The target is ZapA from Aminobacterium, a bacterial cell division protein, and the sequence used here may cover just one domain of it.

Target sequence: MSIPVRDVTLKLGKKEYHLKTTLNEESYGRVVSLLKESADKIGKETGQEHLLLLVSLHLAYCLDHANETFEDIIQKYSPGENSRP

The binder is a nanobody of 125 residues, which starts as: QVQLQESGGGLVQAGGSLRLSCAASGRLIYTYAVGWYRQAPGKEREFVATIETDGDTNYADSVKGRFTISRDNAKNTVYLQMNSLKPEDTAVYYCAAVSPFFIPTNGDIEDLYYWGQGTQVTVSS

The site takes in the target's N-terminal loop (M1 to V5), a strand (H18 to T21), the loop that follows it (T22 to N24), and the helix residues Y28 and V31. The nanobody meets it with CDR3, helped by CDR1, CDR2 and the framework. Numbering is sequential along each chain and follows no antibody scheme. All structures here are computed models, so every effect on binding is a prediction rather than a measurement. Each design is built on, and compared with, the best so far, called the incumbent.

What does L28F/I103Q do to the starting nanobody? Its L28, in CDR1, has no lasting target contact, while I103, in CDR3, rests against target K20 and shares a backbone hydrogen bond with it.

Result: Predicted binding is reduced, and the starting design stays. No reliable pose emerges. Polar glutamine may pack less well along the lysine's carbon chain, but L28F could also be responsible.

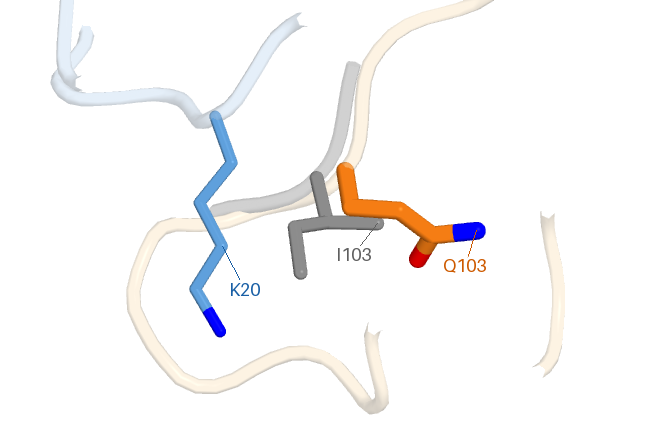
I103Q beside target K20, with the old side chain in gray, the new one in orange and the target in blue. Throughout, dashed lines are the polar contacts of just the one model drawn; the text follows the consensus of the predictions, so the two can differ.

How does A33I/I109V fare? In CDR1, A33 touches target I3, and in CDR3, I109 lies against target V5.

Result: Predicted binding is essentially unchanged, so neither change is kept. The larger I33 reaches target T22 as well as I3, and V109 still meets V5. Elsewhere, binder Y37 loses target S2, and binder T105 loses its backbone pairing with target H18, so gains and losses may cancel.

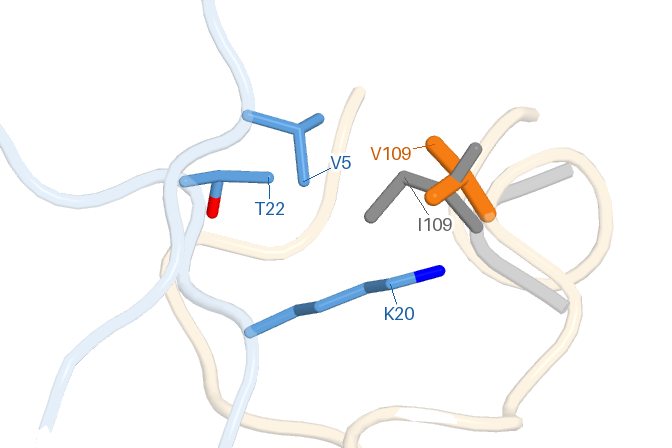
I109V with target V5, K20 and T22.

What follows from V98L/T105S, both in CDR3? V98 sits against target I3 and T22. T105 touches target H18 and hydrogen-bonds to H18, L19 and K20.

Result: The incumbent stays, with predicted binding about the same. The variant cannot be placed with confidence, so it is unclear whether serine's hydroxyl preserves the bonds that threonine makes.

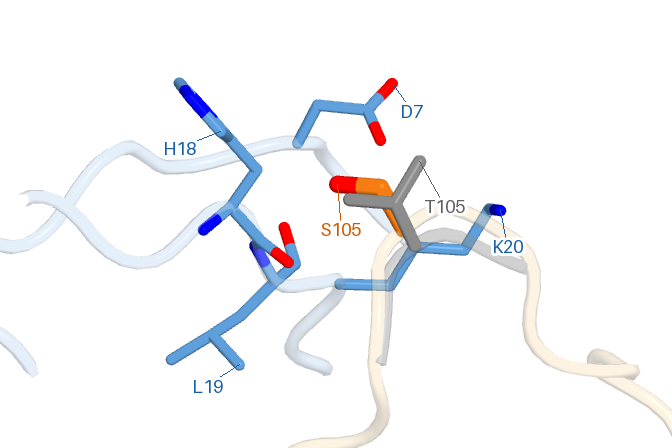
T105S with target D7, H18, L19 and K20.

What about A33R/V98L? Both A33 in CDR1 and V98 in CDR3 contact target I3, and V98 also meets T22.

Result: Predicted binding is roughly unchanged, and the pair is set aside. Arginine adds bulk and charge, but the pose is too uncertain to show how either is accommodated.

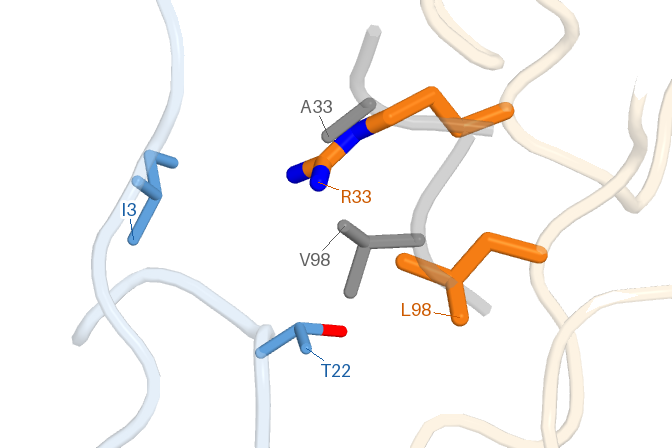
A33R and V98L with target I3 and T22.

Does L28I/D54H make a difference? L28 in CDR1 has no regular partner on the target, and D54 in CDR2 only grazes target N24.

Result: There is little difference in predicted binding, and the starting design remains the incumbent. No dependable pose is found, though a neutral outcome would fit two positions at the margin of the interface.

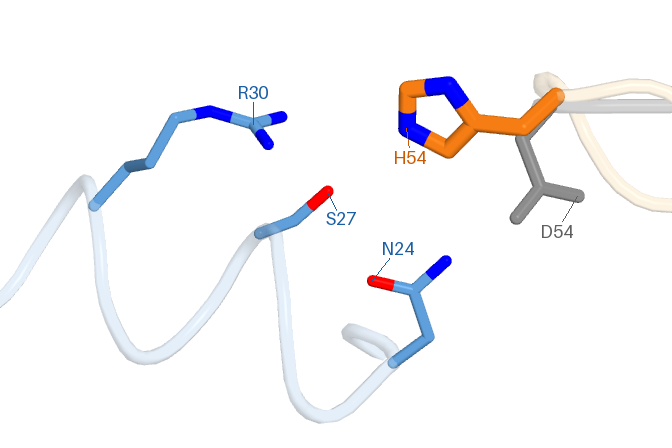
D54H, overlaid on the earlier design's pose, with target N24, S27 and R30.

What happens with S99E/I103P in CDR3? The backbone of S99 hydrogen-bonds to target T22, while I103 holds target K20 through both backbone pairing and packing.

Result: Predicted binding is improved, and this design becomes the incumbent. E99 and P103 only brush T22 and K20, respectively, but their neighbors rearrange. Binder F101 gives up its backbone bonds to target T21 and T22, a role that passes to P100, and now nestles among target T21, L23, Y28 and V31. Binder F102 takes over the pairing with K20, while binder A33 and T53 gain contacts with target T22 and L23, respectively.

CDR3 seems to slip by one residue along the target. Proline lacks a backbone NH and may encourage that shift, although its effect cannot be separated from that of S99E.

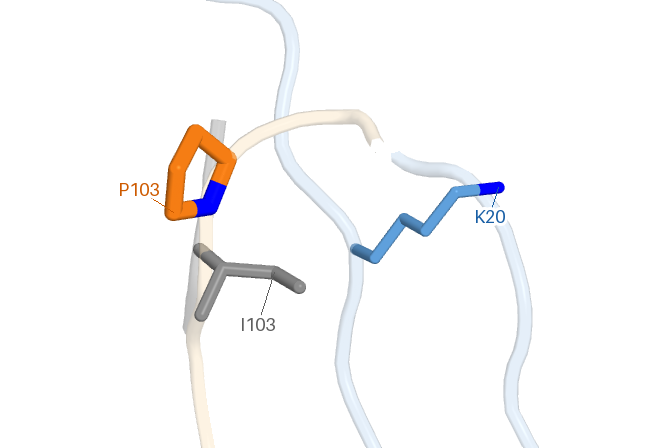
I103P next to target K20.

How does the nanobody respond to F101R/E110Y in CDR3? F101 lies among target T21, L23, Y28 and V31, and E110 makes glancing contact with target S2.

Result: Predicted binding is greatly reduced, and the design is dropped. There is no trustworthy pose, but a charged arginine probably suits this largely hydrophobic patch poorly. E110Y may add to the loss.

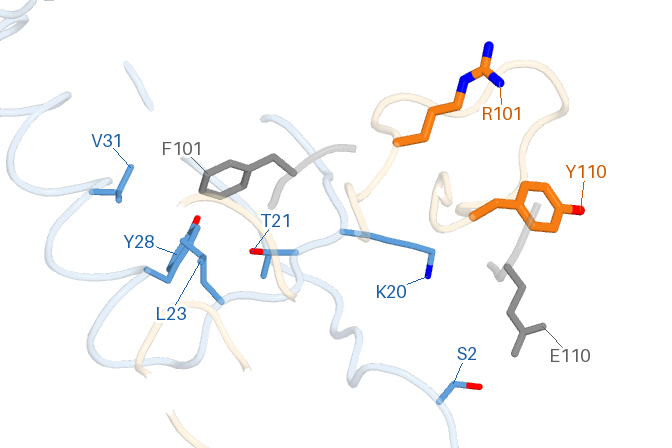
F101R and E110Y, overlaid on the earlier design's pose, with target S2, K20, T21, L23, Y28 and V31.

What is the effect of F102L/Y113M, also in CDR3? F102 touches target V5 and K20 and pairs with the K20 backbone. Y113 leans on target I3 and hydrogen-bonds to its backbone.

Result: The pair improves predicted binding and is carried forward. L102 keeps only the backbone pairing, and M113 only the packing against I3. The contacts alone do not explain the gain, though slimmer side chains may let the loop settle more easily.

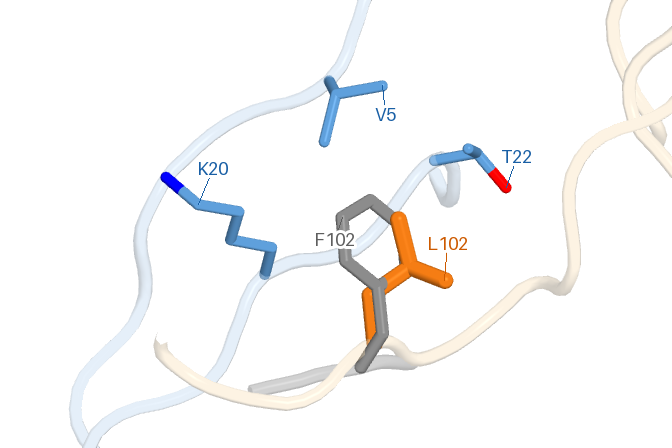
F102L with target V5, K20 and T22.

Where does P100F/L102N lead? In CDR3, P100 makes backbone hydrogen bonds to target T21 and T22 and touches L23, while L102 pairs with the backbone of target K20.

Result: Predicted binding is sharply reduced, so the incumbent stands. No convincing pose forms. Losing proline's rigidity may loosen the paired segment, and asparagine generally favors an extended strand less than leucine does.

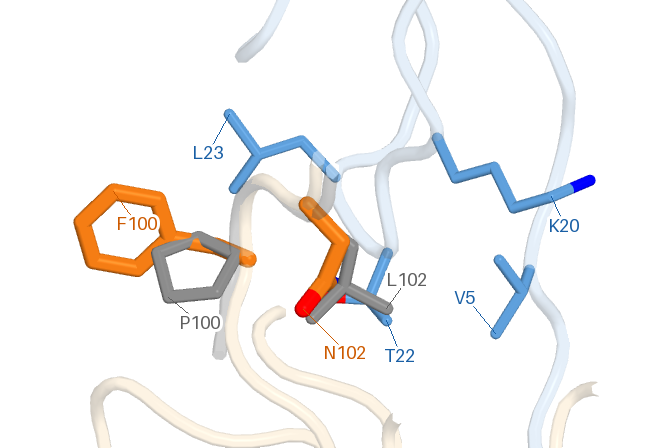
P100F and L102N with target V5, K20, T22 and L23.

And what of P100A/F101Y? Of these CDR3 neighbors, P100 runs along target T21 to L23, and F101 contacts target T21, L23, Y28 and V31.

Result: This design is discarded, with much reduced predicted binding and no secure pose. Alanine may leave the loop too flexible, or tyrosine's hydroxyl may lack a partner in the nonpolar patch.

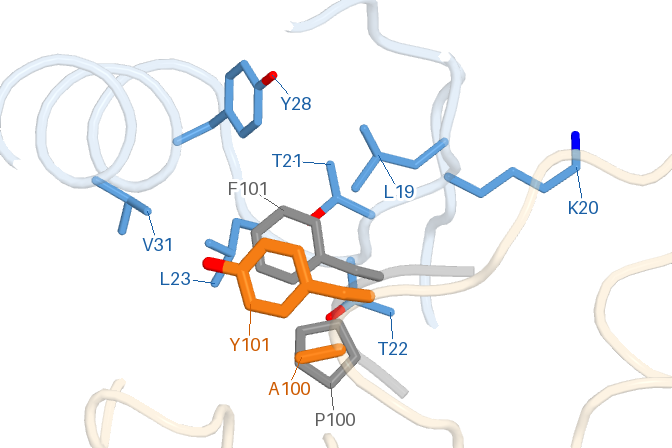
P100A and F101Y with target L19 to L23, Y28 and V31.

How does L28F/M113V compare with the incumbent? L28 in CDR1 still makes no consistent target contact, whereas M113 in CDR3 rests on target I3.

Result: Predicted binding is reduced, and neither change is retained. Neither F28 nor V113 holds a steady contact, and binder A33 loses target T22. Valine is probably too short to reach I3, although a cost from L28F cannot be excluded.

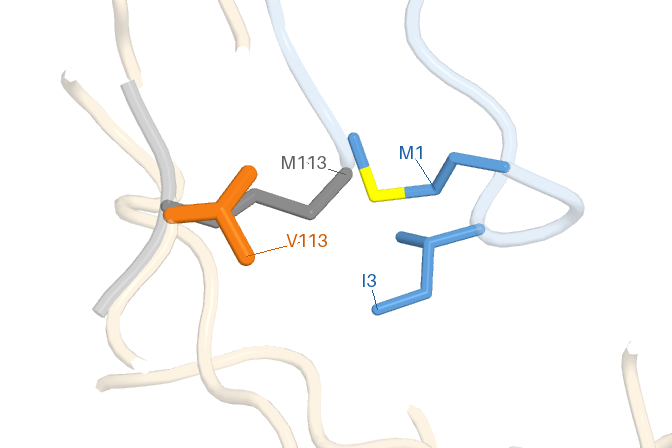
M113V with target M1 and I3.

What comes of V98R/P104S in CDR3? V98 contacts target I3 and T22, and P104 sits against target H18.

Result: A large reduction in predicted binding leaves the incumbent in place. With the pose unresolved, one plausible cause is a long, charged side chain crowding the nonpolar contact at I3. Serine may also make the loop more mobile.

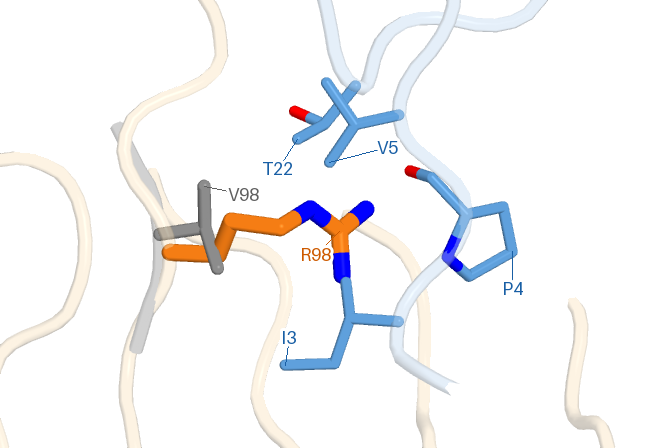
V98R, overlaid on the earlier design's pose, with target I3, P4, V5 and T22.

What does N58Y/P104D bring? N58 in CDR2 just skims target P4, and P104 in CDR3 lies on target H18.

Result: Predicted binding is improved, making this the incumbent. Y58 finds no stable contact, while D104 keeps the packing on H18 but comes near the like charge of target D7. Neither obviously explains the gain. Framework F47 adds a contact with target I3, so a small adjustment of the overall fit may contribute.

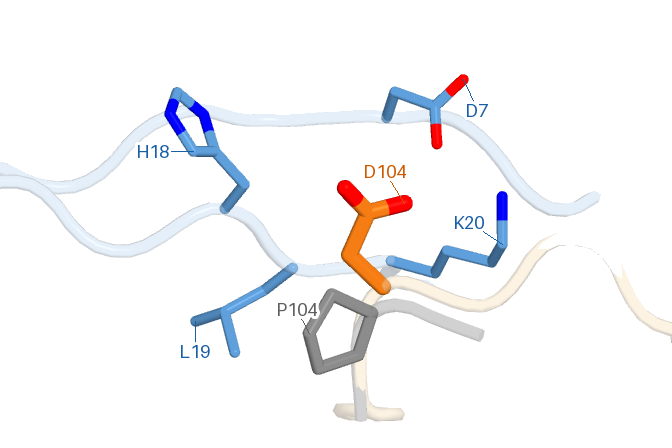
P104D with target D7, H18, L19 and K20.

How does E52L/V98L turn out? E52 in CDR2 lightly touches target P4 and T22, and V98 in CDR3 packs against target I3 and T22.

Result: Both changes are adopted, as predicted binding is improved. L52 settles against P4, L98 keeps I3 and T22, and binder D54 now packs against target N24. Leucine plausibly suits the nonpolar proline ring better than glutamate does. V98L also appears in two earlier neutral designs, so any benefit from it may depend on its surroundings.

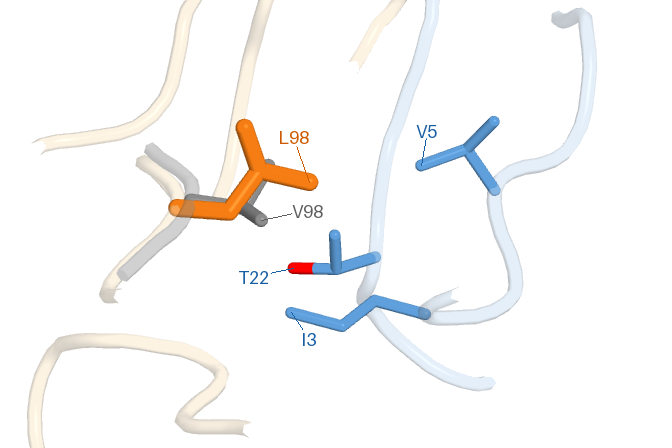
V98L with target I3, V5 and T22.

What should be expected of Y58W/F101Y? In the incumbent, Y58 of CDR2 now rests on target P4, and F101 of CDR3 still meets target T21, L23, Y28 and V31.

Result: Predicted binding is strongly reduced, no clear pose is obtained, and the design is rejected. Both designs containing F101Y fall steeply, which casts suspicion on the added hydroxyl, though neither tests it alone. The bulkier W58 may also interfere.

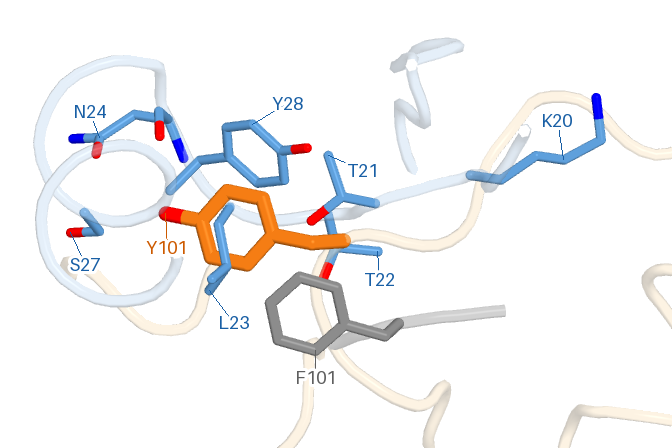
F101Y, overlaid on the earlier design's pose, with target K20 to N24, S27 and Y28.

What happens when L98V/L102F restores two original CDR3 residues? L98 presses on target I3 and T22, and L102 pairs with the backbone of target K20.

Result: Predicted binding is reduced, so both leucines stay. V98 scarcely reaches I3 and T22, and framework Y37 loses its packing and hydrogen bond with I3. F102 keeps the backbone pairing and adds packing on target V5 and K20, while binder D104 also gains packing on K20. The looser fit around I3 seems to outweigh these additions.

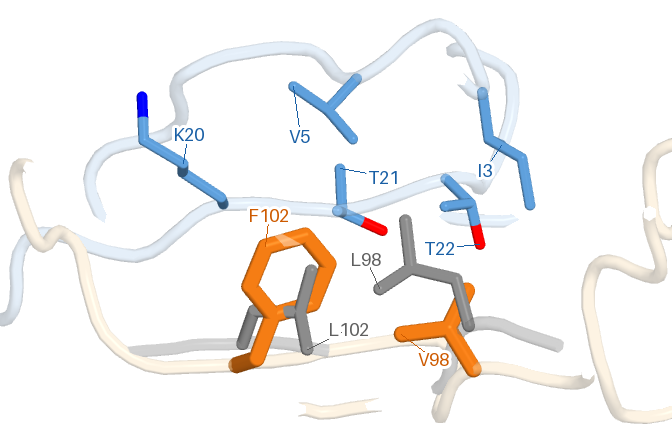
L98V and L102F with target I3, V5, K20, T21 and T22.

The best design overall carries E52L/N58Y/V98L/S99E/F102L/I103P/P104D/Y113M. Its predicted binding is greatly improved over the start, and its interface is modeled with moderate confidence.

Final sequence: QVQLQESGGGLVQAGGSLRLSCAASGRLIYTYAVGWYRQAPGKEREFVATILTDGDTYYADSVKGRFTISRDNAKNTVYLQMNSLKPEDTAVYYCAALEPFLPDTNGDIEDLMYWGQGTQVTVSS

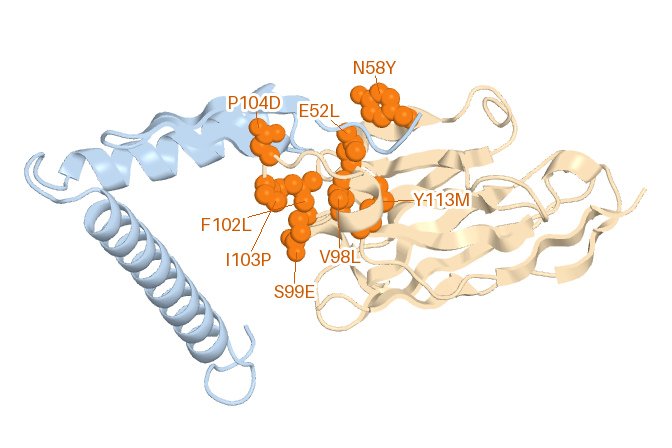
The whole final complex, with the target in pale blue, the binder in pale orange and the side chains that differ from the start as orange spheres.

Against this target, the predictions favor a CDR3 whose backbone pairs with target K20 to T22, with proline at binder position 100 and leucine at 102. Between them, F101 offers a nonpolar ring to target L23, Y28 and V31, an arrangement that appears with S99E/I103P. Binder D104 touches target H18 and, in the final model, forms a salt bridge with K20 that may offset its closeness to D7.

They also favor hydrophobic cover for the target's N-terminal loop. Binder Y37, F47, T50, L98 and M113 surround target I3, binder L52 and Y58 meet P4, and binder I109 meets V5. Polar groups complete the fit, with hydrogen bonds from binder Y37 to target S2 and I3, and from binder D54 to target N24.

Because the changes come in pairs, single-residue lessons remain inferences. The predictions argue against arginine at binder position 98, arginine or tyrosine at 101, replacing P100, asparagine at 102, a short valine at 113 and phenylalanine at 28. They favor a close fit around target I3 and intact backbone pairing over simply adding bulk or contacts.